# Side-chain swaps in a minibinder against a Streptomyces H-type lectin domain

This site on an H-type lectin domain-containing protein from Streptomyces mixes hydrophobic side chains with charged ones, especially arginines. A binder has to cover nonpolar surface across a helix, strands and the chain ends while leaving polar groups a partner or access to water.

Target sequence: MRITAERLRAGLLTGTVSITPAESVSATGSLFTGTYLRGTATVSFPVGTFTETPRIFLTGRSSVPGVLLEVNYTDQSENGMTVVIARQTSTLTVVDWLAVAA

Starting binder, a helical protein of 84 residues: MSPELKARIAEILDEMFRVAFRIARHLLRVQRSPEELARKAFGLILEMLADILEKFGEEDPEFGELFFEKGREVVLEEARKDFQ

A model of the two together, with the target as the first chain:
């Protein structure tokens, strides 16, 4: 079967989302007790891109390095995911993501 | 591979390598030089994209050539920006 741009894109999708976390969250745990700011963004994959949940890689970047930053996802499926970040300040954070067909 | 298809695949690869570099950079500690950063980041990126490279490189050797050409170019460029 010949390679096509469509076939390559179906196996390898990428994008970005921008999040300014603003939801105050209280946490209690063995390593951290306190408050932080949470933000989310929904990523939708084009219908039919993946036949099952892809492998997902994320990284966060912002103009204020050196503050606490957690970058993660939830609700992942062949149709998308919810990107979640956590930090101590309401700083605009860009999340680069890569989804690779399993 | 037609020139039009090569150009479209090169655009996709360029975008993918830039994002993959940002992810790989986050996994790496401070490096001594842009060249060392590029080498280490490319290694991680190859692990991330191994199945895609294997699949399409087997189907078309020209894809493999383009993959490494764009990879070397983009990853080194991004590594140099990181040191500025």
């Amino acid at each position: 079967m010949r390679i096509t741009a469509e076939r390559l894109r179906a196996g390898l999708l990428t994008g970005t989302v921008s999040i300014t976390p603003a939801e105050s969250v209280s946490a209690t745990g063995s390593l951290f007790t306190g408050t932080y700011l949470r933000g989310t963004a929904t990523v939708s994959f084009p219908v039919g891109t993946f036949t099952e949940t892809p492998r997902i890689f994320l990284t966060g970047r912002s103009s204020v390095p050196g503050v606490l930053l957690e970058v993660n996802y939830t609700d992942q499926s062949e149709n998308g995911m919810t990107v979640v970040i956590a930090r101590q300040t309401s700083t605009l954070t860009v999340v680069d993501w890569l989804a690779v067909a399993a | 591979m037609s020139p039009e298809l090569k150009a479209r695949i090169a655009e996709i690869l360029d975008e993918m390598f830039r994002v993959a570099f940002r992810i790989a950079r986050h996994l790496l500690r401070v490096q001594r030089s842009p060249e060392e950063l590029a080498r280490k980041a490319f290694g991680l990126i190859l692990e991330m994209l191994a199945d895609i490279l294997e699949k399409f490189g087997e189907e078309d050797p020209e894809f493999g050539e383009l993959f490494f050409e764009k990879g070397r170019e983009v990853v080194l460029e991004e590594a140099r920006k990181d040191f500025q």

All structures here are computer models, and all effects on binding are predicted from them rather than measured.

## R22F

Binder R22, on helix 1, forms a salt bridge with target D96, close to the like charge of target R61. With phenylalanine there, predicted binding falls far below that of the starting design. The variant has no reliable placement, so losing the salt bridge is only a likely cause. R22 stays.

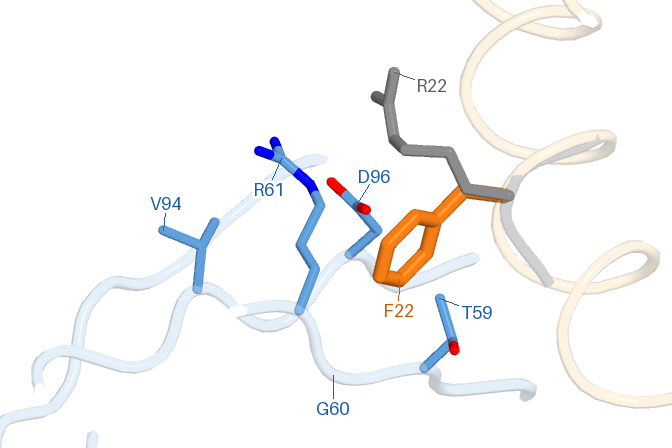
R22F laid onto the earlier pose, with the old side chain gray, the new one orange and target residues, including R61 and D96, blue. Throughout, dashed lines are the polar contacts of just the one model drawn; the text counts only contacts that most of the models share.

## E59F

Binder E59, on helix 2, pairs with target R7. Given E59F, the model expects greatly diminished binding. No trustworthy complex emerges, plausibly because an aromatic ring cannot balance the arginine's charge. E59 stays.

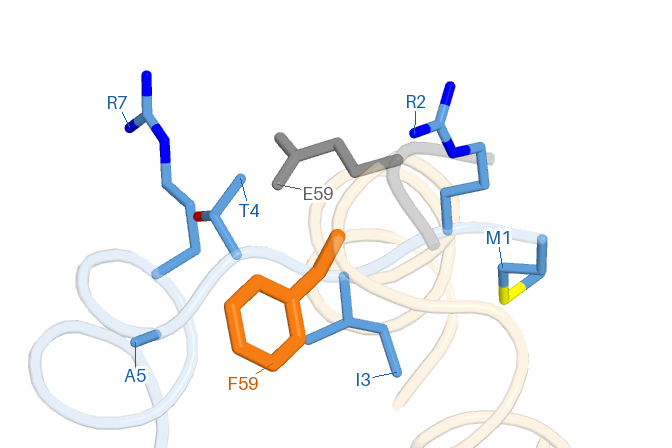
E59F beside target M1 through A5 and R7.

## M1S

The binder's own M1, in a loop, only grazes target I3. Changing it to serine tightens the predicted hold, and M1S is carried forward. Serine rests against target M1 and hydrogen-bonds to its backbone. Binder I9, E59 and D60 gain contacts with target T4, I3 and M1, respectively. A small polar residue may let the target's N-terminus settle closer.

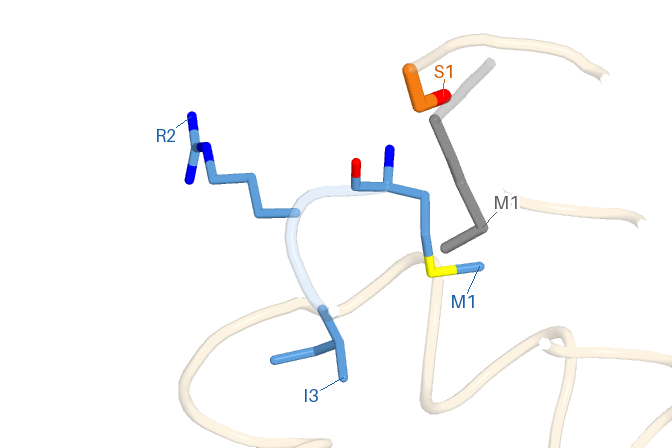
Binder M1S beside target M1, R2 and I3.

## R22D

This swap reverses the charge of binder R22, which touches target R61 and pairs with target D96. In predicted binding, the best design so far has a large advantage over R22D. The variant's position is uncertain. Aspartate might suit R61, but like phenylalanine it gives up the D96 pairing, which appears to matter more.

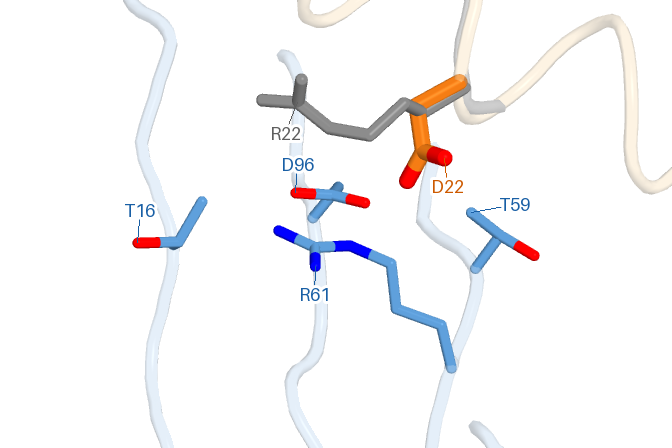
R22D laid onto the earlier pose, near target T59, R61 and D96.

## D60M

Binder D60, in a loop, touches target M1 and I3 and hydrogen-bonds to the backbone of target R2 and I3. Methionine here sharply decreases predicted affinity and is not kept. The model cannot settle on a bound arrangement, perhaps because methionine cannot replace those hydrogen bonds.

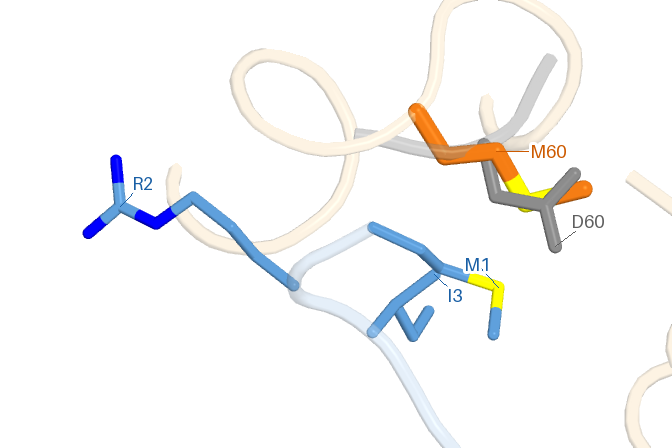
D60M beside target M1, R2 and I3.

## D51T

Binder D51, on helix 2, forms a salt bridge with target R55. Per the model, binding moves upward after D51T, which joins M1S in the best design so far. Threonine hydrogen-bonds to the backbone of target A101 and touches target A102. Binder E15 gains contact with target T14, binder E47 gains a backbone hydrogen bond to target R55, and binder K55 no longer sits near the like charge of target R7. Together these appear to outweigh the lost salt bridge.

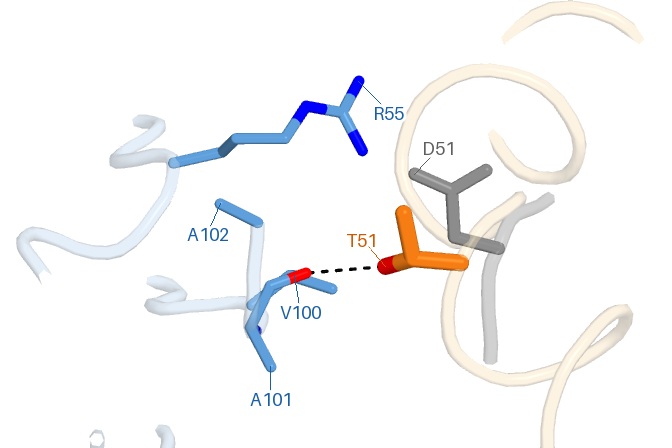
D51T with target R55, V100, A101 and A102.

## F56Q

Binder F56, on helix 2, lies against target I3, R7 and L8. With glutamine, the model expects diminished binding, so F56 stays. Glutamine reaches I3 and L8 but not R7, and binder I9 and E59 lose touch with target I3. A flexible amide probably fills this largely nonpolar patch less well than a ring.

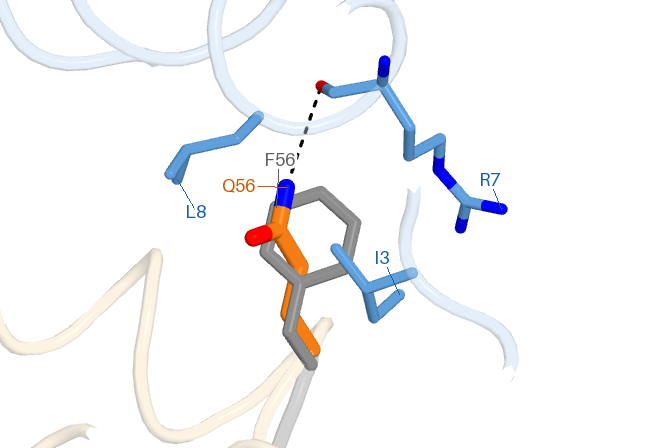
F56Q against target I3, R7 and L8.

## D60A

Alanine removes the carboxylate with which binder D60 holds the backbone of target R2 and I3. The predicted hold becomes far looser, and the swap is dropped. There is no dependable complex to inspect, but the similar result with methionine points to lost hydrogen bonding more than to size.

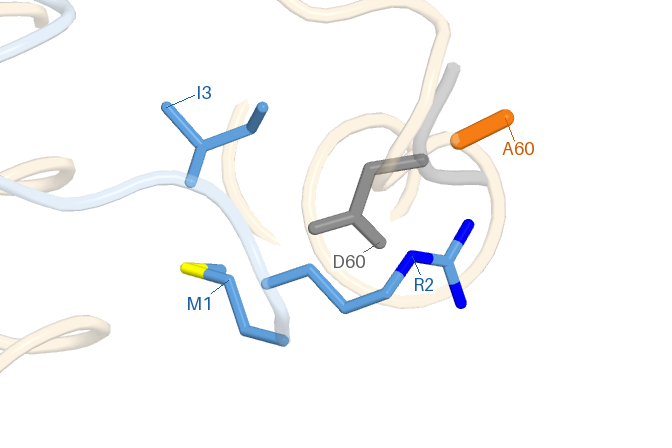
D60A laid onto the earlier pose, beside target M1, R2 and I3.

## I52Y

Binder I52, on helix 2, contacts target G11, L12 and V100. In predicted binding, I52Y roughly ties with the best design so far, which keeps isoleucine. Tyrosine retains G11 and L12 but loses V100. Binder I23 and L49 gain contacts on the target's strands, while binder S1, I9 and I12 lose some near its N-terminus, so the changes may cancel.

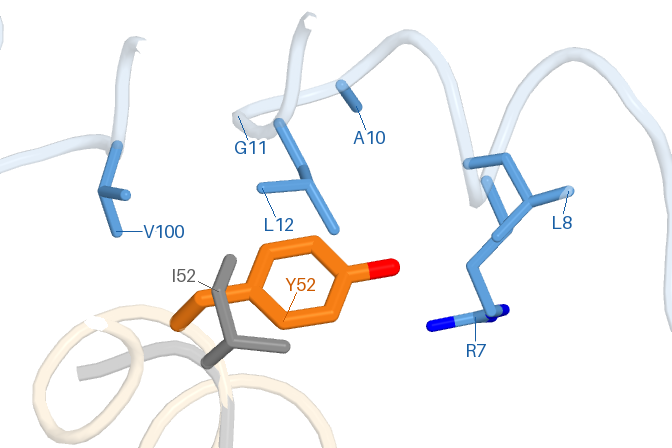
I52Y near target G11, L12 and V100.

## E59L

Besides pairing with target R7, binder E59 now touches target I3 and makes a backbone hydrogen bond to target R2. Leucine decreases predicted affinity and is set aside. It makes no lasting target contact. As with phenylalanine, hydrophobic bulk seems a poor substitute for the charge.

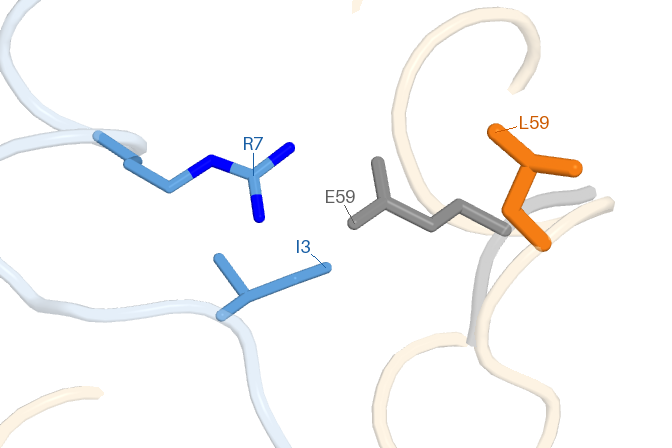
E59L with target I3 and R7.

## E47D

Binder E47, on helix 2, makes a backbone hydrogen bond to target R55. Modelled binding moves neither clearly up nor down after E47D, so E47 stays. Aspartate keeps the bond, and binder L5 gains contact with target M1. A backbone interaction plausibly depends little on side-chain length.

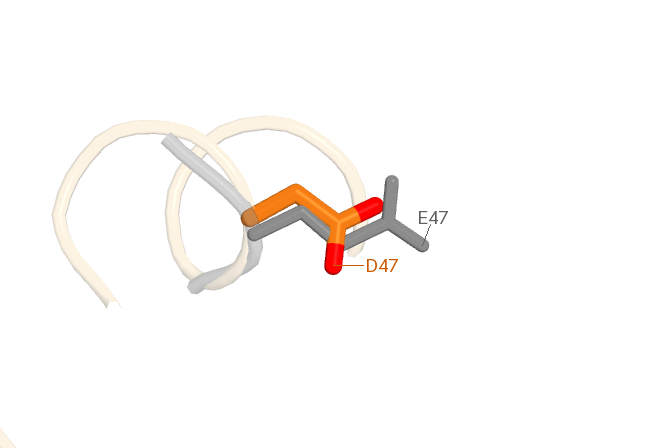
E47D, with no target residue close enough to be drawn.

## S1L

Binder S1 touches target M1 and hydrogen-bonds to its backbone. Given leucine, the model expects weaker binding, so serine remains. Leucine only brushes target R2 and I3, and binder I9 and E59 lose packing nearby. Binder R8 gains a salt bridge with target E6, but binder K55 again approaches target R7. Like the original methionine, leucine may be too bulky and nonpolar here.

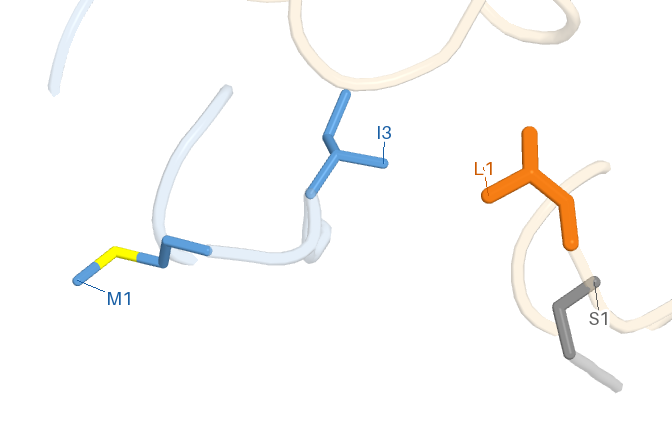
S1L beside target M1 and I3.

## F56Y

This swap adds a hydroxyl to the binder ring that covers target I3, R7 and L8. The predicted hold is about as tight as before, and F56 is retained. Tyrosine keeps those contacts and hydrogen-bonds to the backbone of target R7, while binder I9 loses target I3. Set beside glutamine, this suggests that the ring is what counts.

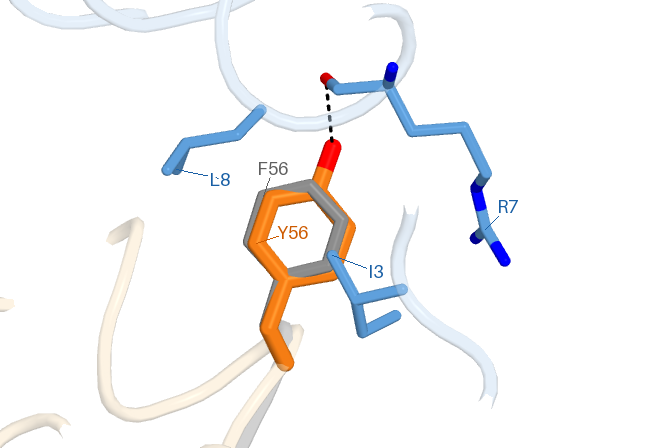
F56Y against target I3, R7 and L8.

## D60E

Glutamate lengthens binder D60, the partner of the target backbone at R2 and I3, without changing its charge. The predicted binding advantage goes to the best design so far. Glutamate loses the hydrogen bonds and scarcely reaches target I3, which binder E59 also stops touching. The penalty is milder than with methionine or alanine, suggesting that a carboxylate helps but needs precise placement.

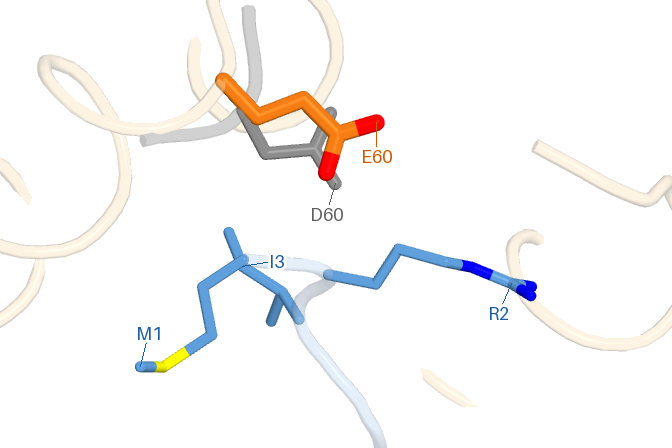
D60E beside target M1, R2 and I3.

## F63L

Binder F63, on helix 3, sits against target I3 and L8. The swap to leucine lowers computed affinity and is not kept. Leucine reaches only I3. Binder I9 loses target I3, T4 and L8, although binder I23 gains target W97. The larger ring probably supports neighbouring packing as well as its own.

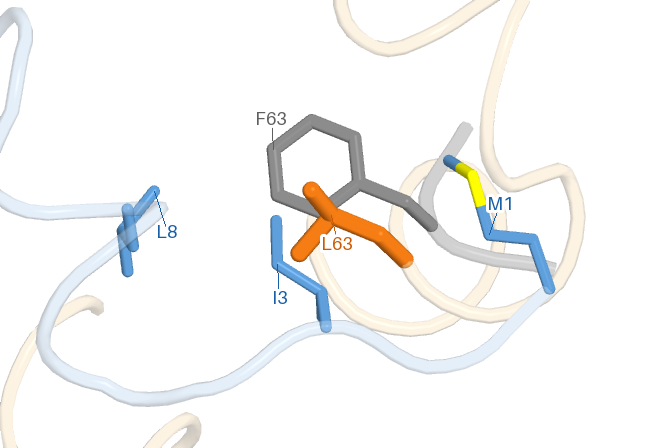
F63L with target M1, I3 and L8.

## M16A

Binder M16, on helix 1, rests on target L12. Per the model, binding rises with M16A, and the swap is kept. Alanine still touches L12. Binder L5 and L13 gain contacts with target M1 and L8, respectively, and binder E15 hydrogen-bonds to target T14. Removing bulk may let the helix seat more closely.

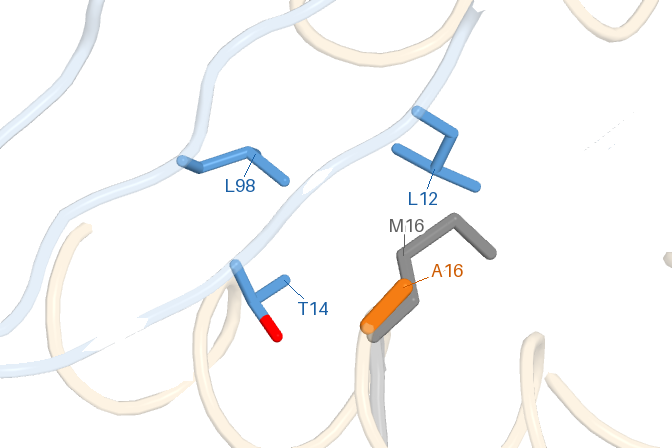
M16A near target L12, T14 and L98.

## M1S, M16A and D51T together

The best design overall carries these three swaps. Its interface is modelled with confidence, and its predicted binding is far better than that of the start.

Final sequence: SSPELKARIAEILDEAFRVAFRIARHLLRVQRSPEELARKAFGLILEMLATILEKFGEEDPEFGELFFEKGREVVLEEARKDFQ

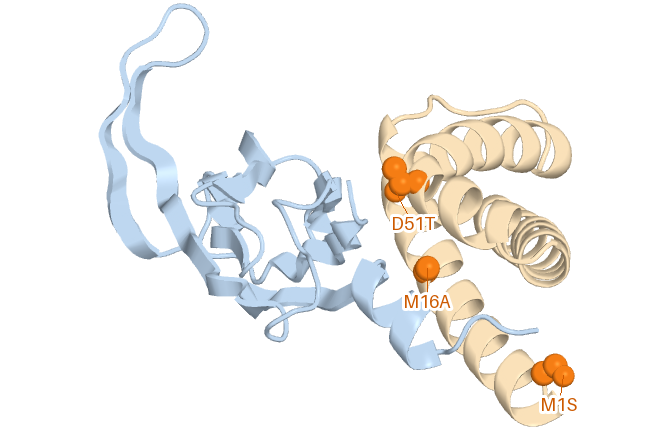
The final complex, with the target pale blue, the binder pale orange and the side chains changed by M1S, M16A and D51T as orange spheres.

## What this target wants from a binder

The predictions favor specific polar anchors: binder R22 for target D96, binder E59 for target R7, and binder D60 for the target's N-terminal backbone. Every replacement tried at these positions weakens predicted binding, even the conservative D60E.

Over target I3 and L8, they favor aromatic rings at binder positions 56 and 63, alongside binder I9. Tyrosine is tolerated at binder positions 52 and 56, as is aspartate at 47, with no clear gain.

Elsewhere on the binder, they favor small side chains: serine at 1 and threonine at 51, facing the target's chain ends, and alanine at 16, facing target L12. The reasons are tentative, since the final model lacks the S1 hydrogen bond and again places binder K55 near target R7. The predictions argue against long nonpolar side chains at binder positions 1 and 16, giving up the ring at 56 or 63, and trading a polar anchor for hydrophobic bulk.